User: The target is a mosquito phosphotyrosine protein phosphatase I domain-containing protein: MKVLFVCIGNSCRSPMAESVLKSMASEHGLTDWYVDSAALREWNVGRGPEERALAVLAEHGLTSDHVGRLIRADDFRQFDYVFGMDESNVADLLHRAPVDGRAKIELLGNYRGKELDRIIIDPYFEHGIHGFRRCFDQIMICCANFIKTHGRTGQ

The starting minibinder is: QREFTPKDRANLEELAEKFKAYLRRNGSSSATEEEIDDFLKRLYPMFEGVDRAYVRREFLEELRQ

This is the structural model for those sequences.
């Protein structure tokens, strides 16, 4: 399984999702899973995740050494899933997808379960850390349900 | 010190529009000077090498649009 998380800047939501799914896949013995993240804008290319994203990951014993990068056309050929965080991400991804792309493009929030909002709203512009914690909680649930659906845990 | 390019302007315009969209979602209160200055600290690395006073002035101009 190859999973790519995408947000506009690749500094907040998508690096958190990458770190969470990597950790969960490892815990479930899914050693053949490959997880990465990428950006729709060049704003943070070459830099690590935003400090509030790193702080929330650390609250849960997680880290990220991800370096921000732009999404490439070949990503749509190599990955099984390309996840957007909000509707504008998915619209942009669908526009960029090459004709010969094979990745399933959808909202990560499609895996939210019963009670959460489908949209993982960009926390970057919010003051403080609360928006990052909200996004992390949404990401945790979505990643757990994704593994439950597609993982071979217990086999 | 590097020059402010048309690409930098396009990026600044998009970031300012998203900041304004954030303000609208939270009840249309204008941002305080403290909130704007806090955001600018995170914005400046995206324009590394450009004069910060120039970036700040252009950002504030975009917020008035």
């Amino acid at each position: 399984m190859k999973v790519l998380f995408v947000c506009i800047g690749n500094s907040c939501r998508s690096p958190m999702a990458e770190s969470v799914l990597k950790s969960m896949a490892s815990e479930h013995g899914l050693t053949d899973w490959y997880v990465d993240s990428a950006a729709l804008r060049e704003w943070n290319v070459g830099r690590g995740p935003e400090e509030r994203a790193l702080a929330v990951l650390a609250e849960h014993g997680l880290t990220s050494d991800h370096v921000g990068r732009l999404i490439r056309a070949d990503d749509f050929r190599q990955f099984d899933y390309v996840f957007g965080m909000d509707e504008s991400n998915v619209a942009d991804l669908l526009h960029r997808a090459p004709v010969d792309g094979r990745a399933k493009i959808e909202l990560l929030g499609n895996y939210r379960g019963k009670e959460l909002d489908r949209i993982i709203i960009d926390p970057y512009f919010e003051h403080g850390i609360h928006g990052f914690r909200r996004c992390f909680d949404q990401i945790m649930i979505c990643c757990a349900n994704f593994i439950k659906t597609h993982g071979r845990t217990g086999q | 010190q590097r020059e402010f390019t048309p690409k930098d302007r396009a990026n600044l315009e998009e970031l300012a529009e998203k900041f304004k969209a954030y303000l609208r979602r939270n009840g249309s209160s204008s941002a305080t000077e403290e909130e704007i200055d806090d955001f600018l600290k995170r914005l400046y690395p995206m324009f590394e090498g450009v004069d910060r006073a120039y970036v700040r002035r252009e950002f504030l101009e975009e917020l008035r649009q």

Where do they meet?

Reply: Two binder helices lie against target loops bearing aromatic Trp43, Tyr124 and Phe125, bordered by charged residues. The structures and binding effects described here may be plausible, but they are computed, not measured.

User: Binder Tyr22 touches target Phe125 and Glu126. Does serine in place of Tyr22 damage the interface?

Reply: No, binding is predicted to benefit greatly. Serine still touches Phe125, and binder Arg25 reaches target Ile121, though binder Phe19 eases off Phe125. Removing the bulky ring may let the helix settle. This becomes the working design.

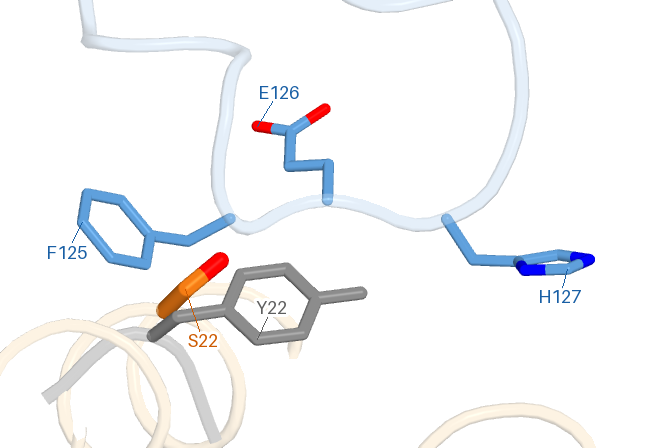
Serine in place of Tyr22 near target Phe125, Glu126 and His127, with the old side chain gray, the new orange and target residues blue. Only one of the repeated predictions is pictured each time, with dashes for its possible hydrogen bonds; a bond that most other predictions lack is treated as absent in the text.

User: Binder Pro45 touches target Arg47 and makes a backbone hydrogen bond to it. With lysine in place of Pro45, would binding get stronger?

Reply: Yes, it is predicted to strengthen. That bond persists, while binder Arg42 trades its salt bridge with target Glu50 for hydrogen bonds to the target backbone at Tyr124 and Glu126. The benefit may be indirect. The swap is carried forward.

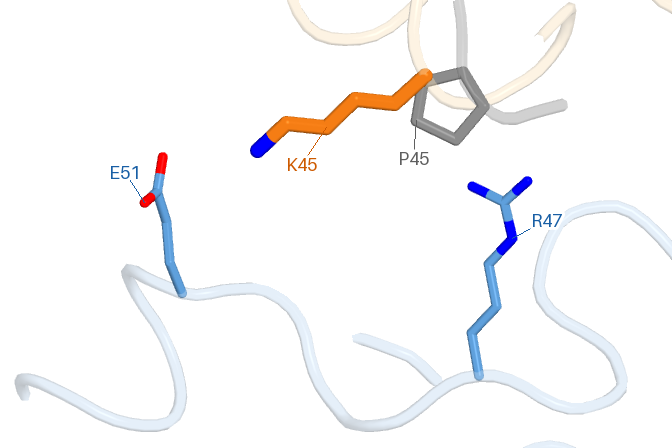
Lysine in place of Pro45 near target Arg47 and Glu51.

User: Binder Lys7 touches target Glu42, and Arg25 touches target Ile121. Is binding enhanced by asparagine in place of Lys7 plus phenylalanine in place of Arg25?

Reply: No, predicted binding is greatly diminished. Asparagine hydrogen-bonds to Glu42 and phenylalanine still meets Ile121, so the contacts neither explain the loss nor single out a swap.

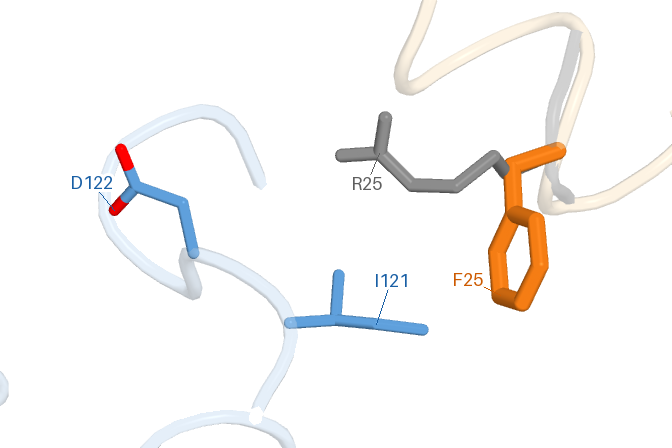
Phenylalanine in place of Arg25 near target Ile121 and Asp122.

User: Binder Glu14 lies against target Arg41 and Trp43, forming a salt bridge with the arginine. Is aspartate in place of Glu14 likely to be harmful?

Reply: Yes, it is predicted to be very harmful. Aspartate keeps the bridge and the Trp43 contact but no longer nestles against Arg41, and binder Glu48 loses its bridge to target Arg47. With a side chain one carbon shorter, charge alone seems insufficient.

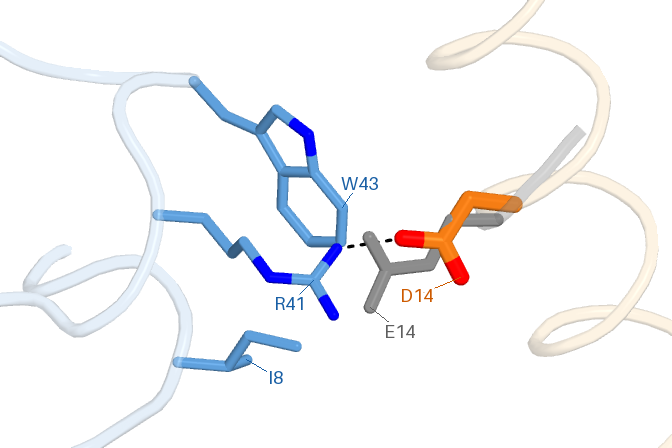
Aspartate in place of Glu14 near target Ile8, Arg41 and Trp43.

User: Binder Leu15 contacts target Trp43 and Phe125. With tryptophan in place of Leu15, does the binder hold on any differently?

Reply: Not really; the modelled hold is similar. Tryptophan adds target Tyr124, but binder Asn11 fits less closely against Trp43 and Lys18 leaves target Ile8, perhaps cancelling the gain. Leucine stays.

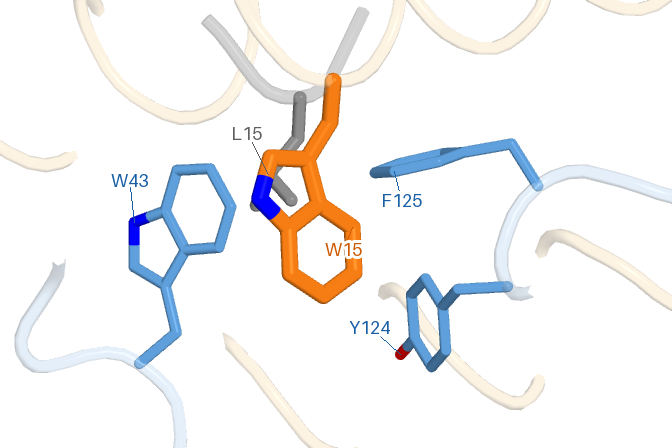
Tryptophan in place of Leu15 near target Trp43, Tyr124 and Phe125.

User: How would lysine in place of Leu15, against those same rings, change the interaction?

Reply: It is predicted to weaken it sharply. No reliable bound arrangement emerges, so the new contacts are unknown. Burying a charge among aromatic rings is probably costly.

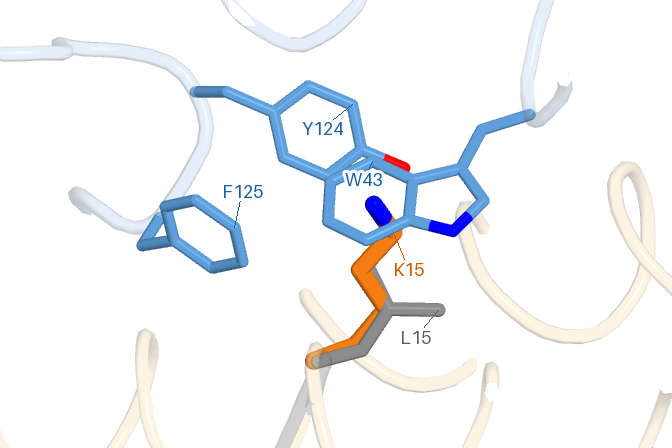
Lysine in place of Leu15, laid onto the working design's pose near target Trp43, Tyr124 and Phe125.

User: Is binding enhanced by phenylalanine in place of Glu14, the partner of target Arg41 and Trp43?

Reply: No, predicted binding is diminished. The ring meets target Ile8 and Trp43 but gives up Arg41. Nonpolar contact may only partly repay the lost salt bridge.

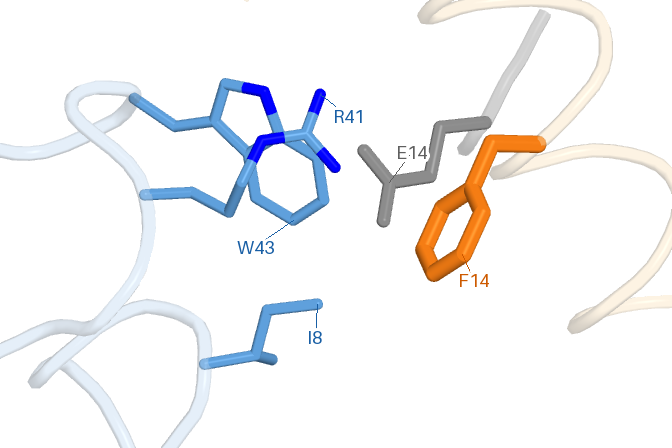
Phenylalanine in place of Glu14 near target Ile8, Arg41 and Trp43.

User: Binder Leu15 and Lys18 both touch target Trp43 and Phe125, and Lys18 also reaches Ile8. Does valine in place of Leu15 with aspartate in place of Lys18 damage the interface?

Reply: Yes, predicted binding suffers badly. Valine retains only Trp43, and aspartate only Phe125. The shorter side chains probably cover the patch poorly, though the two swaps' effects cannot be separated.

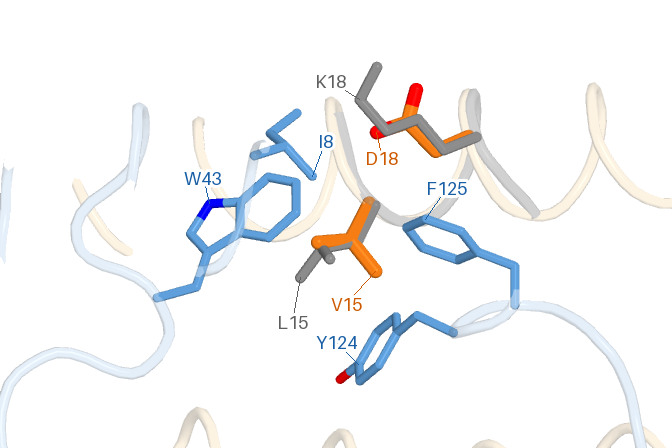
Valine in place of Leu15 and aspartate in place of Lys18 near target Ile8, Trp43, Tyr124 and Phe125.

User: Binder Arg42 rests on target Tyr124 and bonds to the backbone there and at Glu126, while Lys45's backbone bonds to target Arg47. Would methionine in place of Arg42 plus threonine in place of Lys45 strengthen binding?

Reply: No, it is expected to weaken greatly instead. Threonine keeps the Arg47 bond, and methionine touches Tyr124 without hydrogen bonding. Removing a positive charge near target Arg52 apparently cannot compensate, but neither swap can be blamed alone.

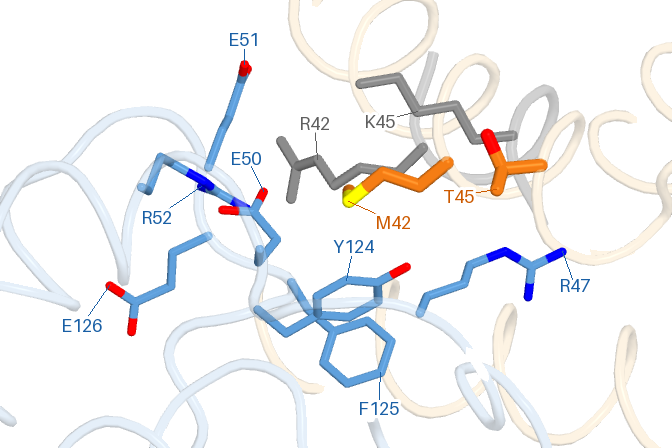
Methionine in place of Arg42 and threonine in place of Lys45 near target Arg47, Arg52, Tyr124 and Glu126.

User: Binder Ser28 sits in a loop without lasting target contact, and Met46 touches target Trp43. Is binding enhanced by arginine in place of Ser28 with isoleucine in place of Met46?

Reply: Yes, predicted binding is enhanced. Isoleucine keeps Trp43, arginine finds no stable partner, and binder Lys7 gains a salt bridge to target Glu42. The less flexible isoleucine might suit the ring, but either swap could be responsible. Both enter the working design.

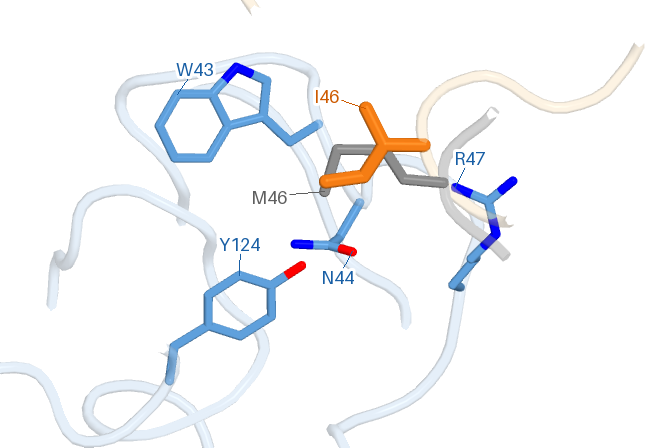
Isoleucine in place of Met46 near target Trp43, Asn44, Arg47 and Tyr124.

User: Is glycine in place of Glu14, beside target Arg41 and Trp43, likely to be harmful?

Reply: Yes, very harmful in the prediction. Glycine holds neither partner, and binder Ile46 also slips off Trp43. Losing the side chain probably leaves a gap and may loosen the helix.

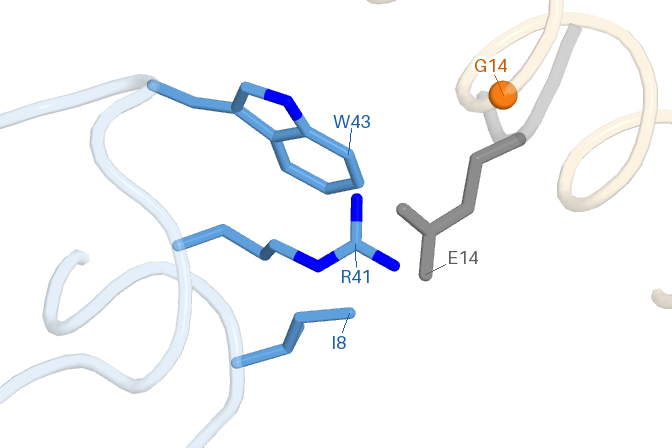
Glycine in place of Glu14 near target Ile8, Arg41 and Trp43.

User: Binder Arg25 leans on target Ile121. With aspartate in place of Arg25, does the hold change?

Reply: Yes, the modelled hold loosens. Aspartate makes no lasting contact, probably being too short to reach Ile121.

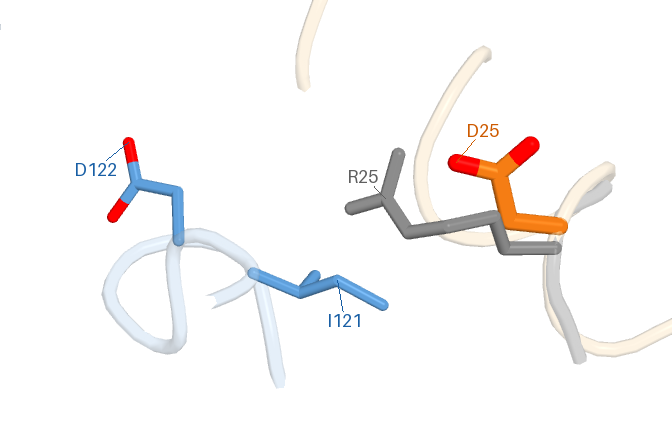
Aspartate in place of Arg25 near target Ile121 and Asp122.

User: Binder Asn11 hydrogen-bonds to target Glu42 and Trp43, and Lys18 spans target Ile8, Trp43 and Phe125. How would aspartate in place of Asn11 plus arginine in place of Lys18 change the interaction?

Reply: Little change is predicted. Aspartate loses the Glu42 bond but keeps the Trp43 one, and arginine retains all three contacts despite approaching target Arg41's like charge. Similar shapes may preserve the fit. Neither swap is kept.

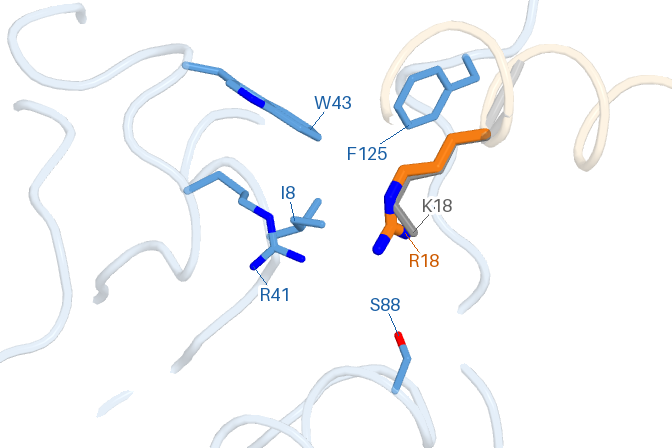
Arginine in place of Lys18 near target Ile8, Arg41, Trp43 and Phe125.

User: Binder Phe19 only grazes target Phe125. Does tyrosine in place of Phe19 damage the interface?

Reply: No, binding is expected to hold. Tyrosine hydrogen-bonds to target His127 while binder Asp38 loses its own bond there, apparently an even trade. Phenylalanine stays.

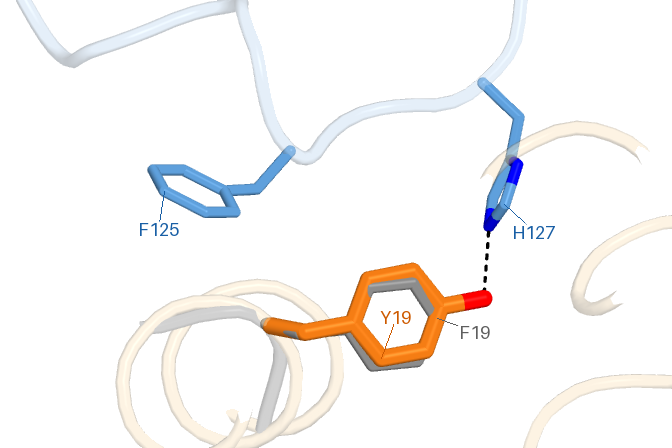
Tyrosine in place of Phe19 near target Phe125 and His127.

User: Binder Asn11 bonds to target Glu42 and Trp43, while Ser22 now just brushes target Phe125 and Glu126. Would glutamine in place of Asn11 with alanine in place of Ser22 strengthen binding?

Reply: No, it is predicted to weaken. Alanine contacts Phe125, and glutamine touches Trp43 but forms neither hydrogen bond. Its extra length may misplace the amide, though this variant isolates neither swap.

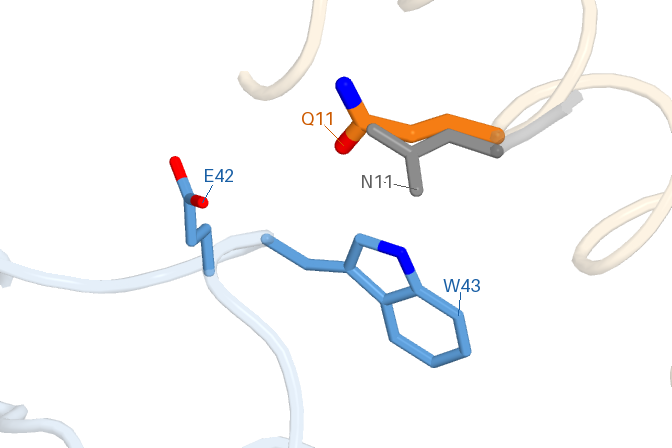
Glutamine in place of Asn11 near target Glu42 and Trp43.

User: Binder Glu14 meets target Arg41 and Trp43, and Phe39 meets target Tyr124 and Phe125. Is binding enhanced by aspartate in place of Glu14 plus tryptophan in place of Phe39?

Reply: No, predicted binding is greatly diminished, and the binder cannot be placed reliably. Aspartate alone is already costly, so this says little about tryptophan.

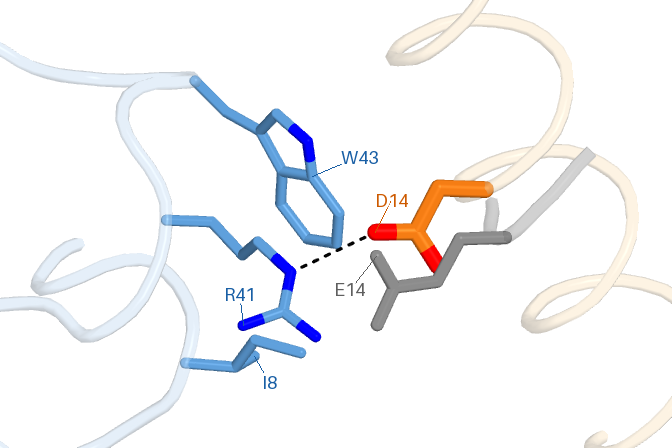
Aspartate in place of Glu14 near target Ile8, Arg41 and Trp43.

User: Binder Lys45 bonds through its backbone to target Arg47. Is restoring proline in place of Lys45 likely to be harmful?

Reply: No, it is predicted to be neutral. Proline only skims Arg47, and binder Arg42 loses its bonds to the target backbone without evident cost. Lysine's earlier advantage may depend on the surrounding sequence. The working design is unchanged.

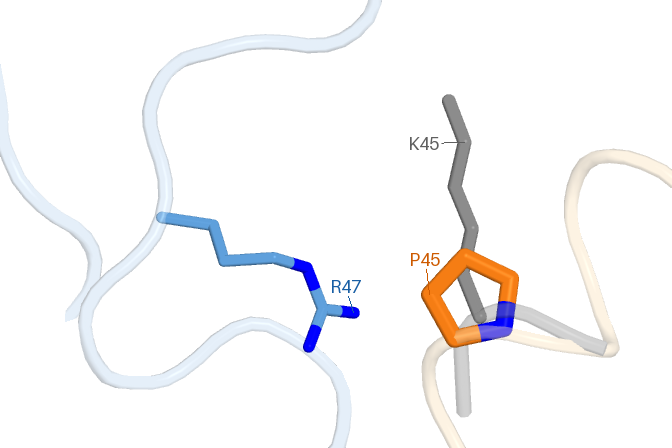
Proline in place of Lys45 near target Arg47.

User: Which design comes out best?

Reply: The one carrying Ser22, Arg28, Lys45 and Ile46, predicted to bind far better than the start, with a confidently modelled interface: QREFTPKDRANLEELAEKFKASLRRNGRSSATEEEIDDFLKRLYKIFEGVDRAYVRREFLEELRQ

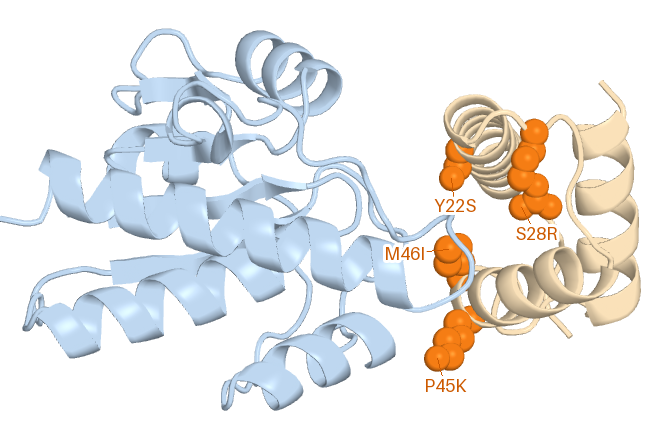
The final complex, with the target pale blue, the binder pale orange and side chains differing from the start as orange spheres.

User: What does this target want from a binder?

Reply: The predictions favor covering target Trp43, Tyr124 and Phe125 with the binder's nonpolar Leu15, Phe39 and Ile46, plus a long lysine or arginine at 18. Around that core, they favor glutamate at 14 for target Arg41, a short hydrogen-bonding residue at 11 for Trp43, small serine over tyrosine at 22, and arginine at 25 reaching target Ile121. Binder Arg42 seems worth keeping, though the evidence comes from a paired swap.

They disfavor a positive charge at 15, shortening or neutralizing Glu14, and aspartate at 25. A new contact offers little predicted gain when it displaces an existing one.